Target, a DUF6858 family protein from Acidithiobacillaceae: MQQKTINEKFPIYYQEIMKGSTPYRNITEIVDALKAVLVKNPSSQIIAVFDLHDHVQQRGGKIADGILGAQTLLFCVANAIPHADIVALRPRSIGVTEFGDRFVLNFLEAPAQPVTDIMLALVEAVA

Starting binder, a 113-residue nanobody (VHH): QVQLVESGGGLVQPGRSLRLSCAASGYTSAFLAMAWYRQAPGKQRELVASILISGRAYYADSVKGRFTISRDNGKNTVYLQMNSLKPEDTAVYYCNVAGSDYWGQGTQVTVSS

Backbone model:
């Protein structure tokens, strides 16, 4: 698992997974694997899978060459709204991008380390 | 229902060691991540260390090099080895399933002459 900084301020974690090193053949299969791991964790709930690639295509947008798919897995790690700040921080999302030869999984670092830890563990489970 | 039980706290002199344990029950799968927090009187609860199901660990700067978090996934138990204890480590230590409302009752650690 690697970390990099976007616009000099916003850290993301990312993982490349070569298709030859994993049983997942397409974006649907690896997203389904992430969902399977997440549903076994208490207090975690899947909210949605958003097909960003399909959304951009339907709007006539441009997609970089080599990107075959892009999906966002949205989920919650807790079942409470203790204060307003939480609404800016949740739900959490993991991005999945499919290329011809690999997947890229990434997410923004959460302000709370335990939330980042859950997201790290999810990516590690499918890598 | 998940229950977390911390143990191993006590009164010790500065420079000594303690080992905390947290046993989870009521759940059969290993948790994706577990954490230790502490709260001193009049202060906010703060993260001490966390550990992923893979064994990868993260530490607060104030405890790096002195504390070690570990886990036994087969027993759903997480440990905190606390070496070179200082008076500022005095707190109630809580175990938590990361990102959840599952908390233990806490175990008191007091570091005093």
């Amino acid at each position: 698992m690697q970390q990099k900084t976007i616009n000099e301020k916003f850290p993301i974690y990312y993982q490349e997974i070569m298709k030859g090193s994993t049983p997942y053949r397409n974006i649907t299969e690896i997203v389904d694997a992430l969902k399977a791991v997440l549903v076994k964790n208490p207090s975690s709930q899947i909210i949605a899978v958003f097909d960003l690639h399909d959304h951009v295509q339907q709007r006539g947008g441009k997609i970089a060459d080599g990107i075959l798919g892009a999906q966002t897995l949205l989920f919650c790690v807790a079942n409470a709204i203790p204060h307003a700040d939480i609404v800016a921080l949740r739900p959490r999302s993991i991005g999945v991008t499919e290329f011809g030869d690999r997947f890229v999984l990434n997410f923004l670092e959460a302000p709370a380390q335990p939330v980042t830890d859950i997201m790290l563990a999810l990516v590690e489970a499918v890598a | 229902q998940v229950q977390l039980v911390e143990s191993g706290g006590g009164l010790v002199q500065p420079g000594r060691s303690l080992r905390l344990s947290c046993a989870a029950s009521g759940y059969t799968s290993a948790f994706l991540a577990m954490a230790w927090y502490r709260q001193a009187p009049g202060k906010q609860r703060e993260l001490v260390a966390s550990i992923l199901i893979s064994g990868r660990a993260y530490y607060a700067d104030s405890v790096k090099g002195r504390f070690t978090i570990s886990r036994d996934n087969g027993k759903n138990t997480v440990y905190l080895q606390m070496n070179s204890l200082k008076p500022e480590d005095t707190a109630v230590y809580y175990c938590n399933v990361a990102g959840s409302d599952y908390w233990g009752q806490g175990t008191q650690v007091t570091v005093s002459s």

The site comprised the target's helical stretch from Q113 to E124 and a neighbouring patch running from V37 into the loop at P42. In the starting binder, CDR1 lay against that patch, CDR2 against target D117, L120 and E124, and CDR3 against target P42, P114 and I118. All structures and binding outcomes were predictions, with no experimental measurement behind them. Residues were numbered sequentially along each chain, without an antibody numbering scheme. Each candidate was made from, and compared with, the best design so far, termed the parent sequence.

In candidate 1, the L52→F and Y58→L substitutions sharply reduced predicted affinity for the target. Both lay in CDR2, where L52 had rested on target D117 and L120, and Y58 on target Q113 and L120. The candidate could not be placed reliably on the target. A rigid phenyl ring at 52 may have crowded the helix, although the two mutations were not separated.

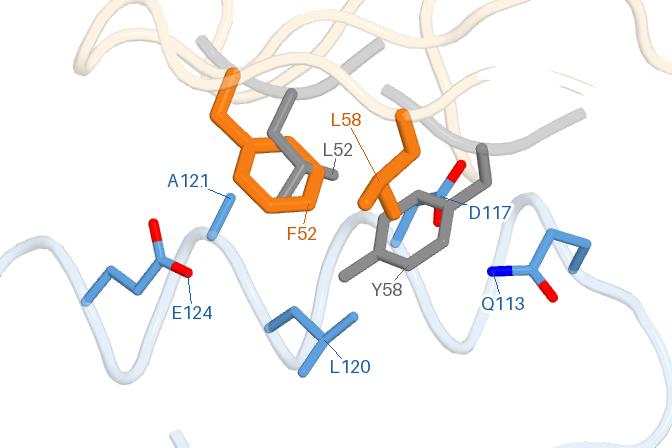
L52→F and Y58→L beside target Q113, D117 and L120, with old side chains in gray, new ones in orange and target residues in blue. The close-ups each come from a single predicted structure, whose polar contacts are dashed; only those that persist from model to model count as bonds in the text.

For candidate 2, carrying F31→L and L52→F, modelled binding deteriorated severely. F31 in CDR1 had covered target P42, a typical pairing of an aromatic ring with proline. Again no dependable complex emerged. The recurrence of F52 pointed to excess bulk there, though the loss of the ring at 31 may have contributed.

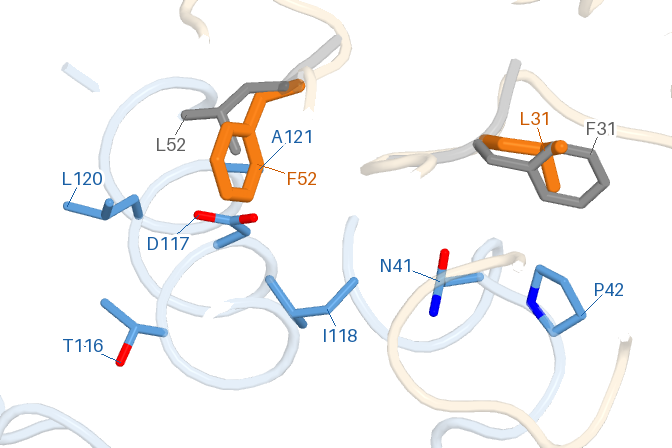
F31→L and L52→F near target P42, D117 and L120, with the variant overlaid on the parent's pose.

Candidate 3, I53→S with A98→F, amounted to a large downgrade in predicted binding. I53 in CDR2 had only grazed target A121, whereas the methyl group of A98 in CDR3 sat against target P114 and I118. The new arrangement was uncertain, but phenylalanine probably needed more room than that spot offered.

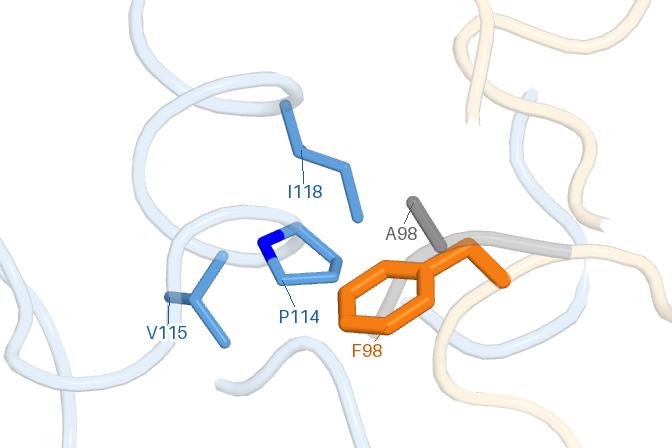
A98→F beside target P114, V115 and I118.

In candidate 4, the pairing of A98→F and G99→W was computed to be strongly unfavorable for binding. G99 had lain at the edge of contact with target V77, A78 and P114. Two large rings now replaced two very small CDR3 residues, and the lack of a credible binding mode was consistent with overfilling this space.

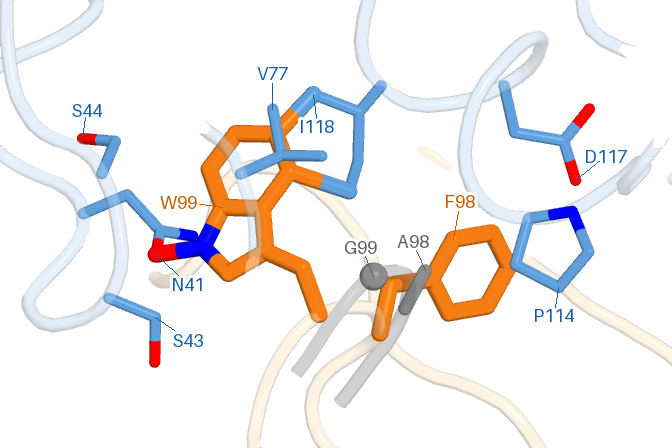
A98→F and G99→W among target S43, V77, P114 and I118.

For candidate 5, with L52→I and Y58→N, predicted binding strength was higher than for the parent sequence. I52 kept leucine's contacts with target D117 and L120 and added A121, suggesting that a branched chain of the same size suited the helix surface. N58 gave up tyrosine's contact with target L120, stayed against Q113 and formed a hydrogen bond to D117, whose carboxylate is a natural partner for an amide. Either change could have supplied the gain, and both were carried forward.

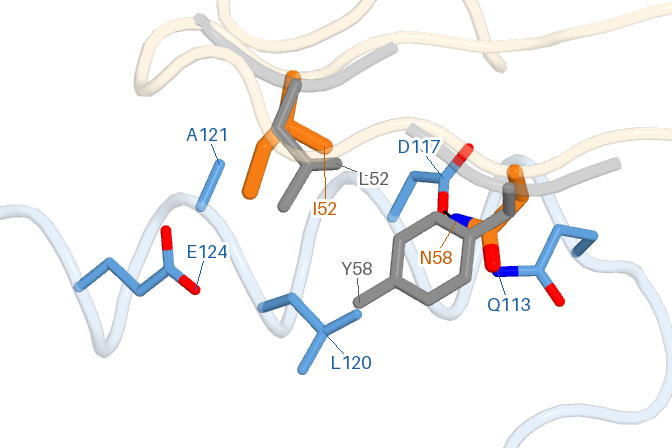
L52→I and Y58→N against target Q113, D117, L120 and A121.

With G99→E and S100→A swapped in, candidate 6 ended up a much weaker binder in the model. G99 had been loosely surrounded by target S43, V77, A78, P114 and I118, while S100 had just brushed S43. No trustworthy complex was obtained. Burying a carboxylate among these mostly nonpolar residues would be costly, making glutamate the likelier cause.

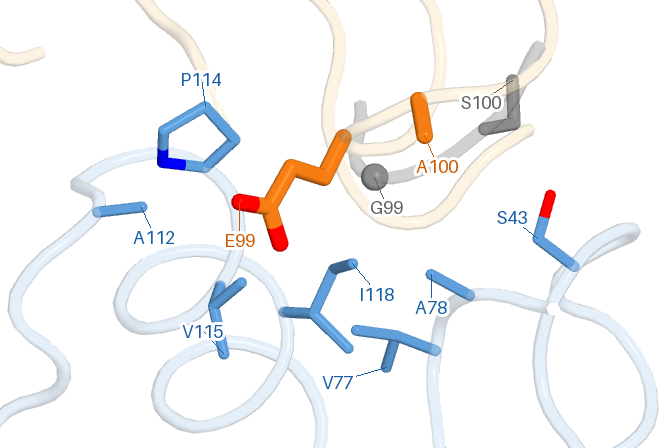
G99→E and S100→A near target S43, V77, P114 and I118.

In candidate 7, the Y27→L and I52→L substitutions greatly reduced predicted affinity, leaving the binder's position unresolved. Y27 in CDR1 had lain against target P42 and hydrogen-bonded to the backbone of target K40, while I52→L undid a recent mutation on the helix side. Because the starting binder had accommodated L52, suspicion fell more on the loss of the aromatic residue at 27.

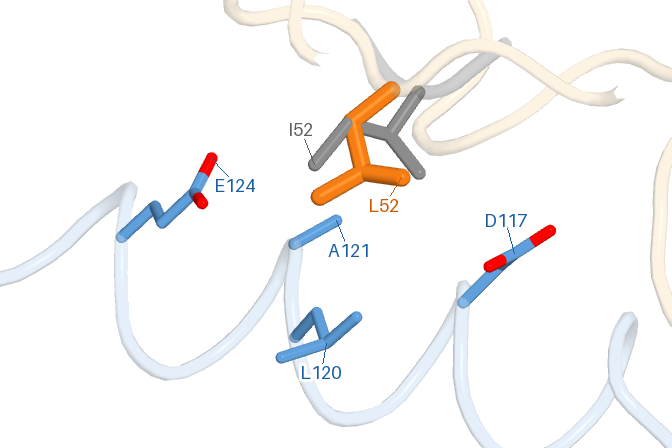
I52→L beside target D117, L120 and A121.

For candidate 8, carrying F31→I and Y102→W, modelled binding improved. I31 preserved the contact with target P42, and W102 in CDR3 spanned both P42 and S43, where tyrosine had reached only P42. The broader indole plausibly covered this loop better. Binder V2 also met P42, and the backbones of binder L32 and A98 formed hydrogen bonds to target N41 and S43, respectively. Binder L47 and I52 lost their respective contacts with target Q113 and L120. Both mutations were retained, their separate contributions unknown.

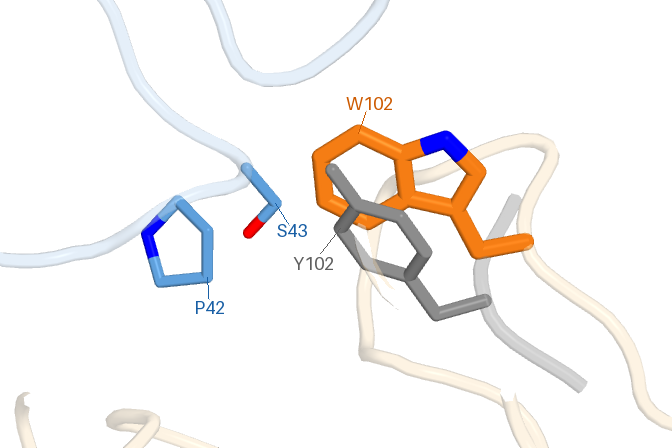
Y102→W next to target P42 and S43.

Candidate 9, G99→T with S100→T, amounted to an upgrade in predicted binding. Where glycine had made only glancing contacts, T99 hydrogen-bonded to target S43 and the backbone of V77, and nestled against V77, P114 and V115. Threonine's hydroxyl and methyl groups appeared well matched to this small, partly polar space. T100 remained peripheral, like the serine before it, so position 99 was the likelier source of the gain. Binder L47 and I52 recovered their lost contacts, while V2 and I31 left target P42 and the L32 backbone bond disappeared. Both threonines entered the parent sequence.

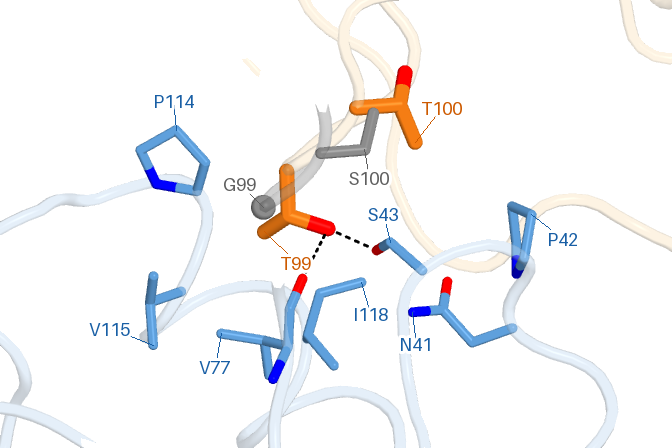
G99→T and S100→T among target S43, V77, P114 and V115.

In candidate 10, the pairing of S54→Y and N58→Q was computed to be strongly unfavorable for binding. Y54 in CDR2 lay across target A121, E124 and A125 but lacked serine's hydrogen bond to E124. Q58 touched target Q113, which was also asparagine's only steady contact by this stage. Binder T99 lost its bond to the target V77 backbone. The added surface contact apparently did not make up for the missing hydrogen bonds.

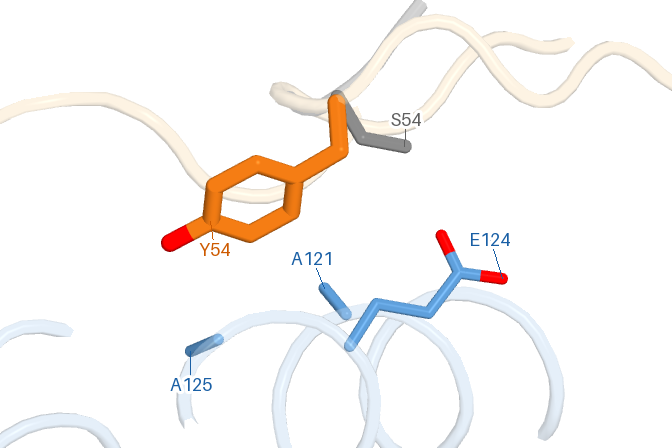
S54→Y against target A121, E124 and A125.

For candidate 11, with I53→V and R56→T, predicted binding strength was far lower than for the parent sequence. V53, like isoleucine, scarcely reached target A121. R56 had laid its long chain on target L120 and formed a salt bridge with E124, whereas the short, neutral T56 made no lasting contact. That loss was the most direct explanation, although binder T99 also lost its hydrogen bond to target S43.

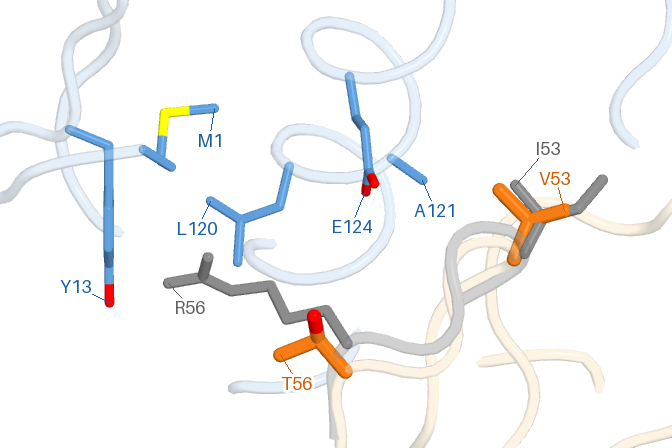
I53→V and R56→T near target L120, A121 and E124.

With S54→K and T100→N swapped in, candidate 12 ended up a much weaker binder in the model. Despite its positive charge, K54 formed no salt bridge with target E124, instead leaning on that residue and hydrogen-bonding to its backbone. Lysine may have been too long to engage the carboxylate. N100 lost threonine's faint contacts with target P42 and S43, and binder T99 lost its bond to S43. A contact gained between binder L32 and target L122 evidently did not compensate.

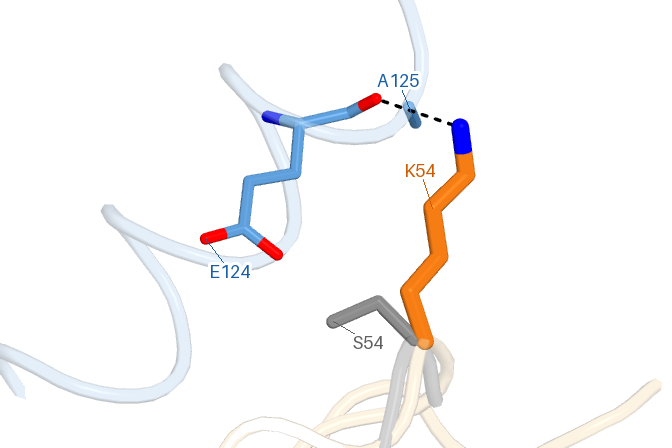
S54→K beside target E124 and A125.

In candidate 13, the Y27→H and L32→G substitutions sharply reduced predicted affinity, and no reliable placement was found. L32 in CDR1 had fitted among target V37, N41 and I118, linking the two parts of the site. Glycine probably left that largely hydrophobic space empty and loosened the loop, while histidine offered target P42 a smaller, more polar ring.

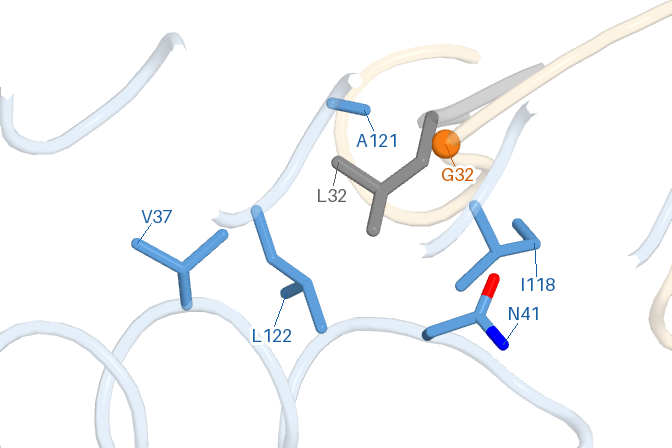
L32→G among target V37, N41 and I118, with the variant overlaid on the parent's pose.

For candidate 14, carrying L32→S and W102→Y, modelled binding deteriorated severely, with no well-defined complex. Tyrosine at 102 had been compatible with contact to target P42 in earlier designs. The more probable cause was therefore serine, too short and polar to replace leucine against target V37 and I118.

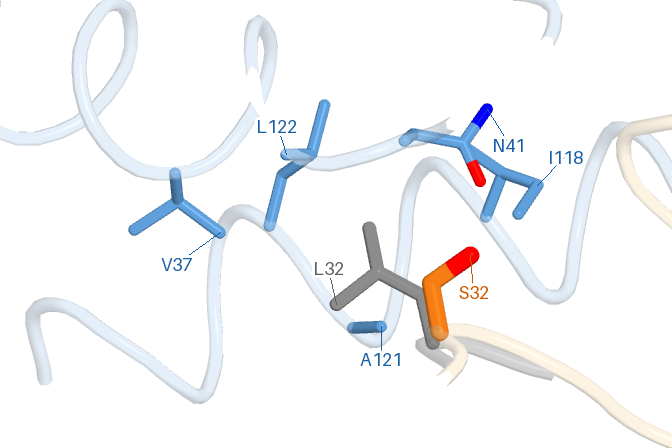
L32→S near target V37, N41 and I118, superimposed on the parent's pose.

Candidate 15, S50→D with I53→F, amounted to a large downgrade in predicted binding. S50 in CDR2 had hydrogen-bonded to target D117, so aspartate would have set one negative charge against another. The model gave no settled arrangement to confirm this repulsion, and the added bulk at 53, near target A121, may also have mattered.

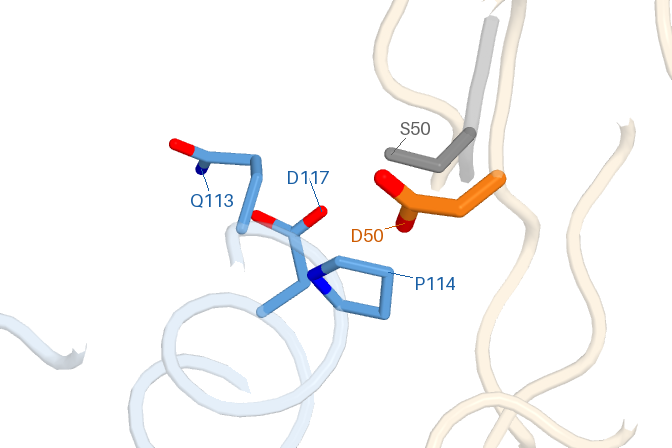
S50→D beside target Q113, P114 and D117.

In candidate 16, the pairing of Y27→F and L32→Y was computed to be strongly unfavorable for binding. Phenylalanine kept a ring for target P42 but lacked tyrosine's hydroxyl, giving up the likely donor to the K40 backbone. The new contacts could not be established, but tyrosine at 32 was plausibly too large for the space between target V37, N41 and I118.

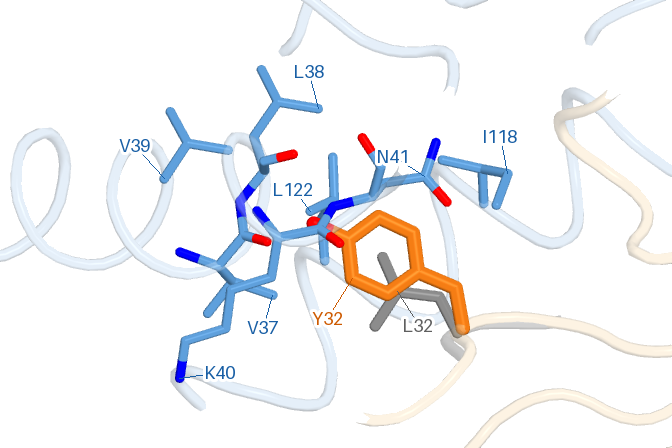
L32→Y among target V37, N41 and I118, shown on the parent's pose.

For candidate 17, with I52→Y and S54→R, predicted binding strength was far lower than for the parent sequence. The mutations replaced the compact isoleucine on target D117, L120 and A121 and the serine bonded to E124. No convincing complex formed in the model, in keeping with the earlier candidates that had placed a ring at 52 or a long side chain at 54.

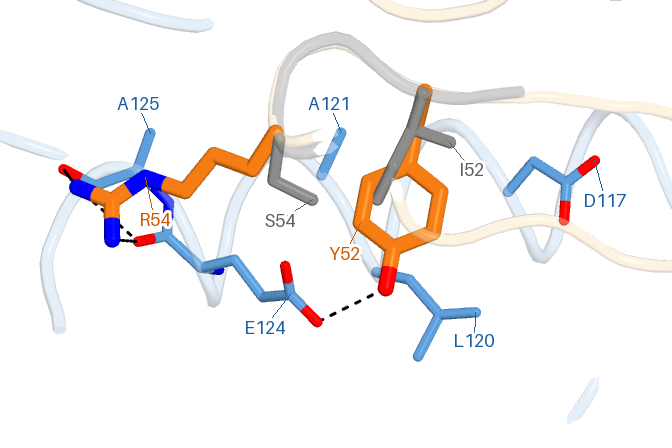
I52→Y and S54→R along target D117, L120, A121 and E124.

With L32→Y and R56→E swapped in, candidate 18 ended up a much weaker binder in the model, with its orientation undetermined. Tyrosine again replaced the leucine against target V37, N41 and I118, and glutamate put a like charge where arginine had paired with target E124. Either crowding or repulsion could have accounted for the result.

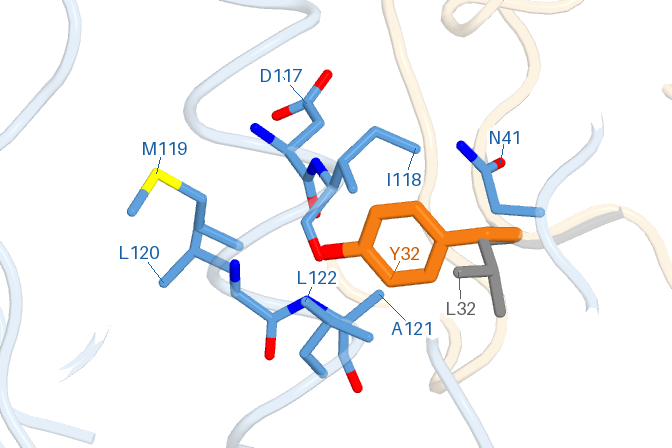
L32→Y near target N41, I118 and L122, superimposed on the parent's pose.

In candidate 19, the Y27→W and I31→F substitutions enhanced predicted affinity. W27 stayed against target P42 but lacked tyrosine's hydrogen bond to the K40 backbone, which was thus dispensable in this setting. I31 had no longer held a steady contact, and the restored F31 reached P42 again. Aromatic coverage of the proline probably explained the gain, though neither mutation was tested alone. Both were kept.

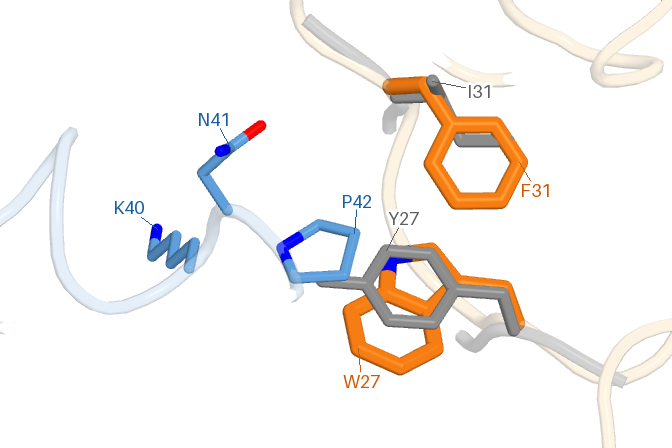
Y27→W and I31→F around target K40, N41 and P42.

Candidate 19 was the best design overall, with a confidently modelled interface and much stronger predicted binding than the starting binder. It differed from the start by Y27→W, L52→I, Y58→N, G99→T, S100→T and Y102→W, position 31 having returned to phenylalanine.

Final binder sequence: QVQLVESGGGLVQPGRSLRLSCAASGWTSAFLAMAWYRQAPGKQRELVASIIISGRANYADSVKGRFTISRDNGKNTVYLQMNSLKPEDTAVYYCNVATTDWWGQGTQVTVSS

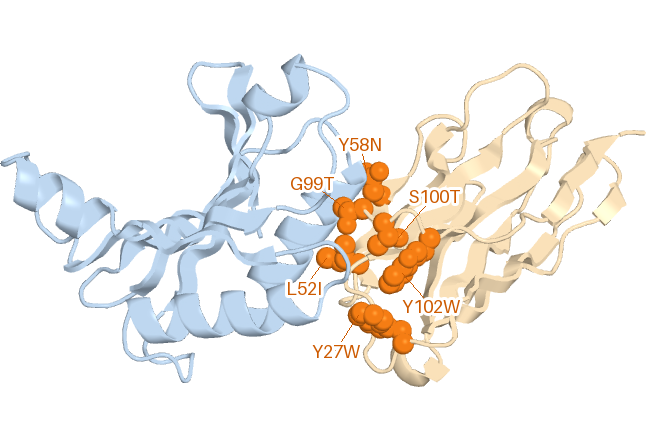
The final complex, with the target in pale blue, the binder in pale orange and the side chains that differ from the start as orange spheres.

The predictions favored large aromatic side chains around the target's P42, supplied by binder W27, F31 and W102, and compact, closely fitting ones deeper in the site. The latter were leucine at 32 against target V37, N41, I118 and A121, isoleucine at 52 against D117, L120 and A121, and alanine at 98 against P114 and I118. Threonine at 99 suited the space beside target S43 and V77 by combining hydrogen bonds with nonpolar contact. Along the helix, the preferred design offered hydrogen bonds from binder S50 to target D117 and from S54 to E124, a salt bridge from R56 to E124, and contacts from N58 and framework L47 to Q113.

Because mutations always came in pairs, these assignments remained inferences. The predictions disfavored aromatic rings at binder positions 32, 52, 98 and 99, very small residues at 32, long or bulky ones at 54, and loss of the arginine at 56. They also argued against acidic residues at 50 and 56, which faced the target's own carboxylates, and at 99, where the surroundings were mostly nonpolar.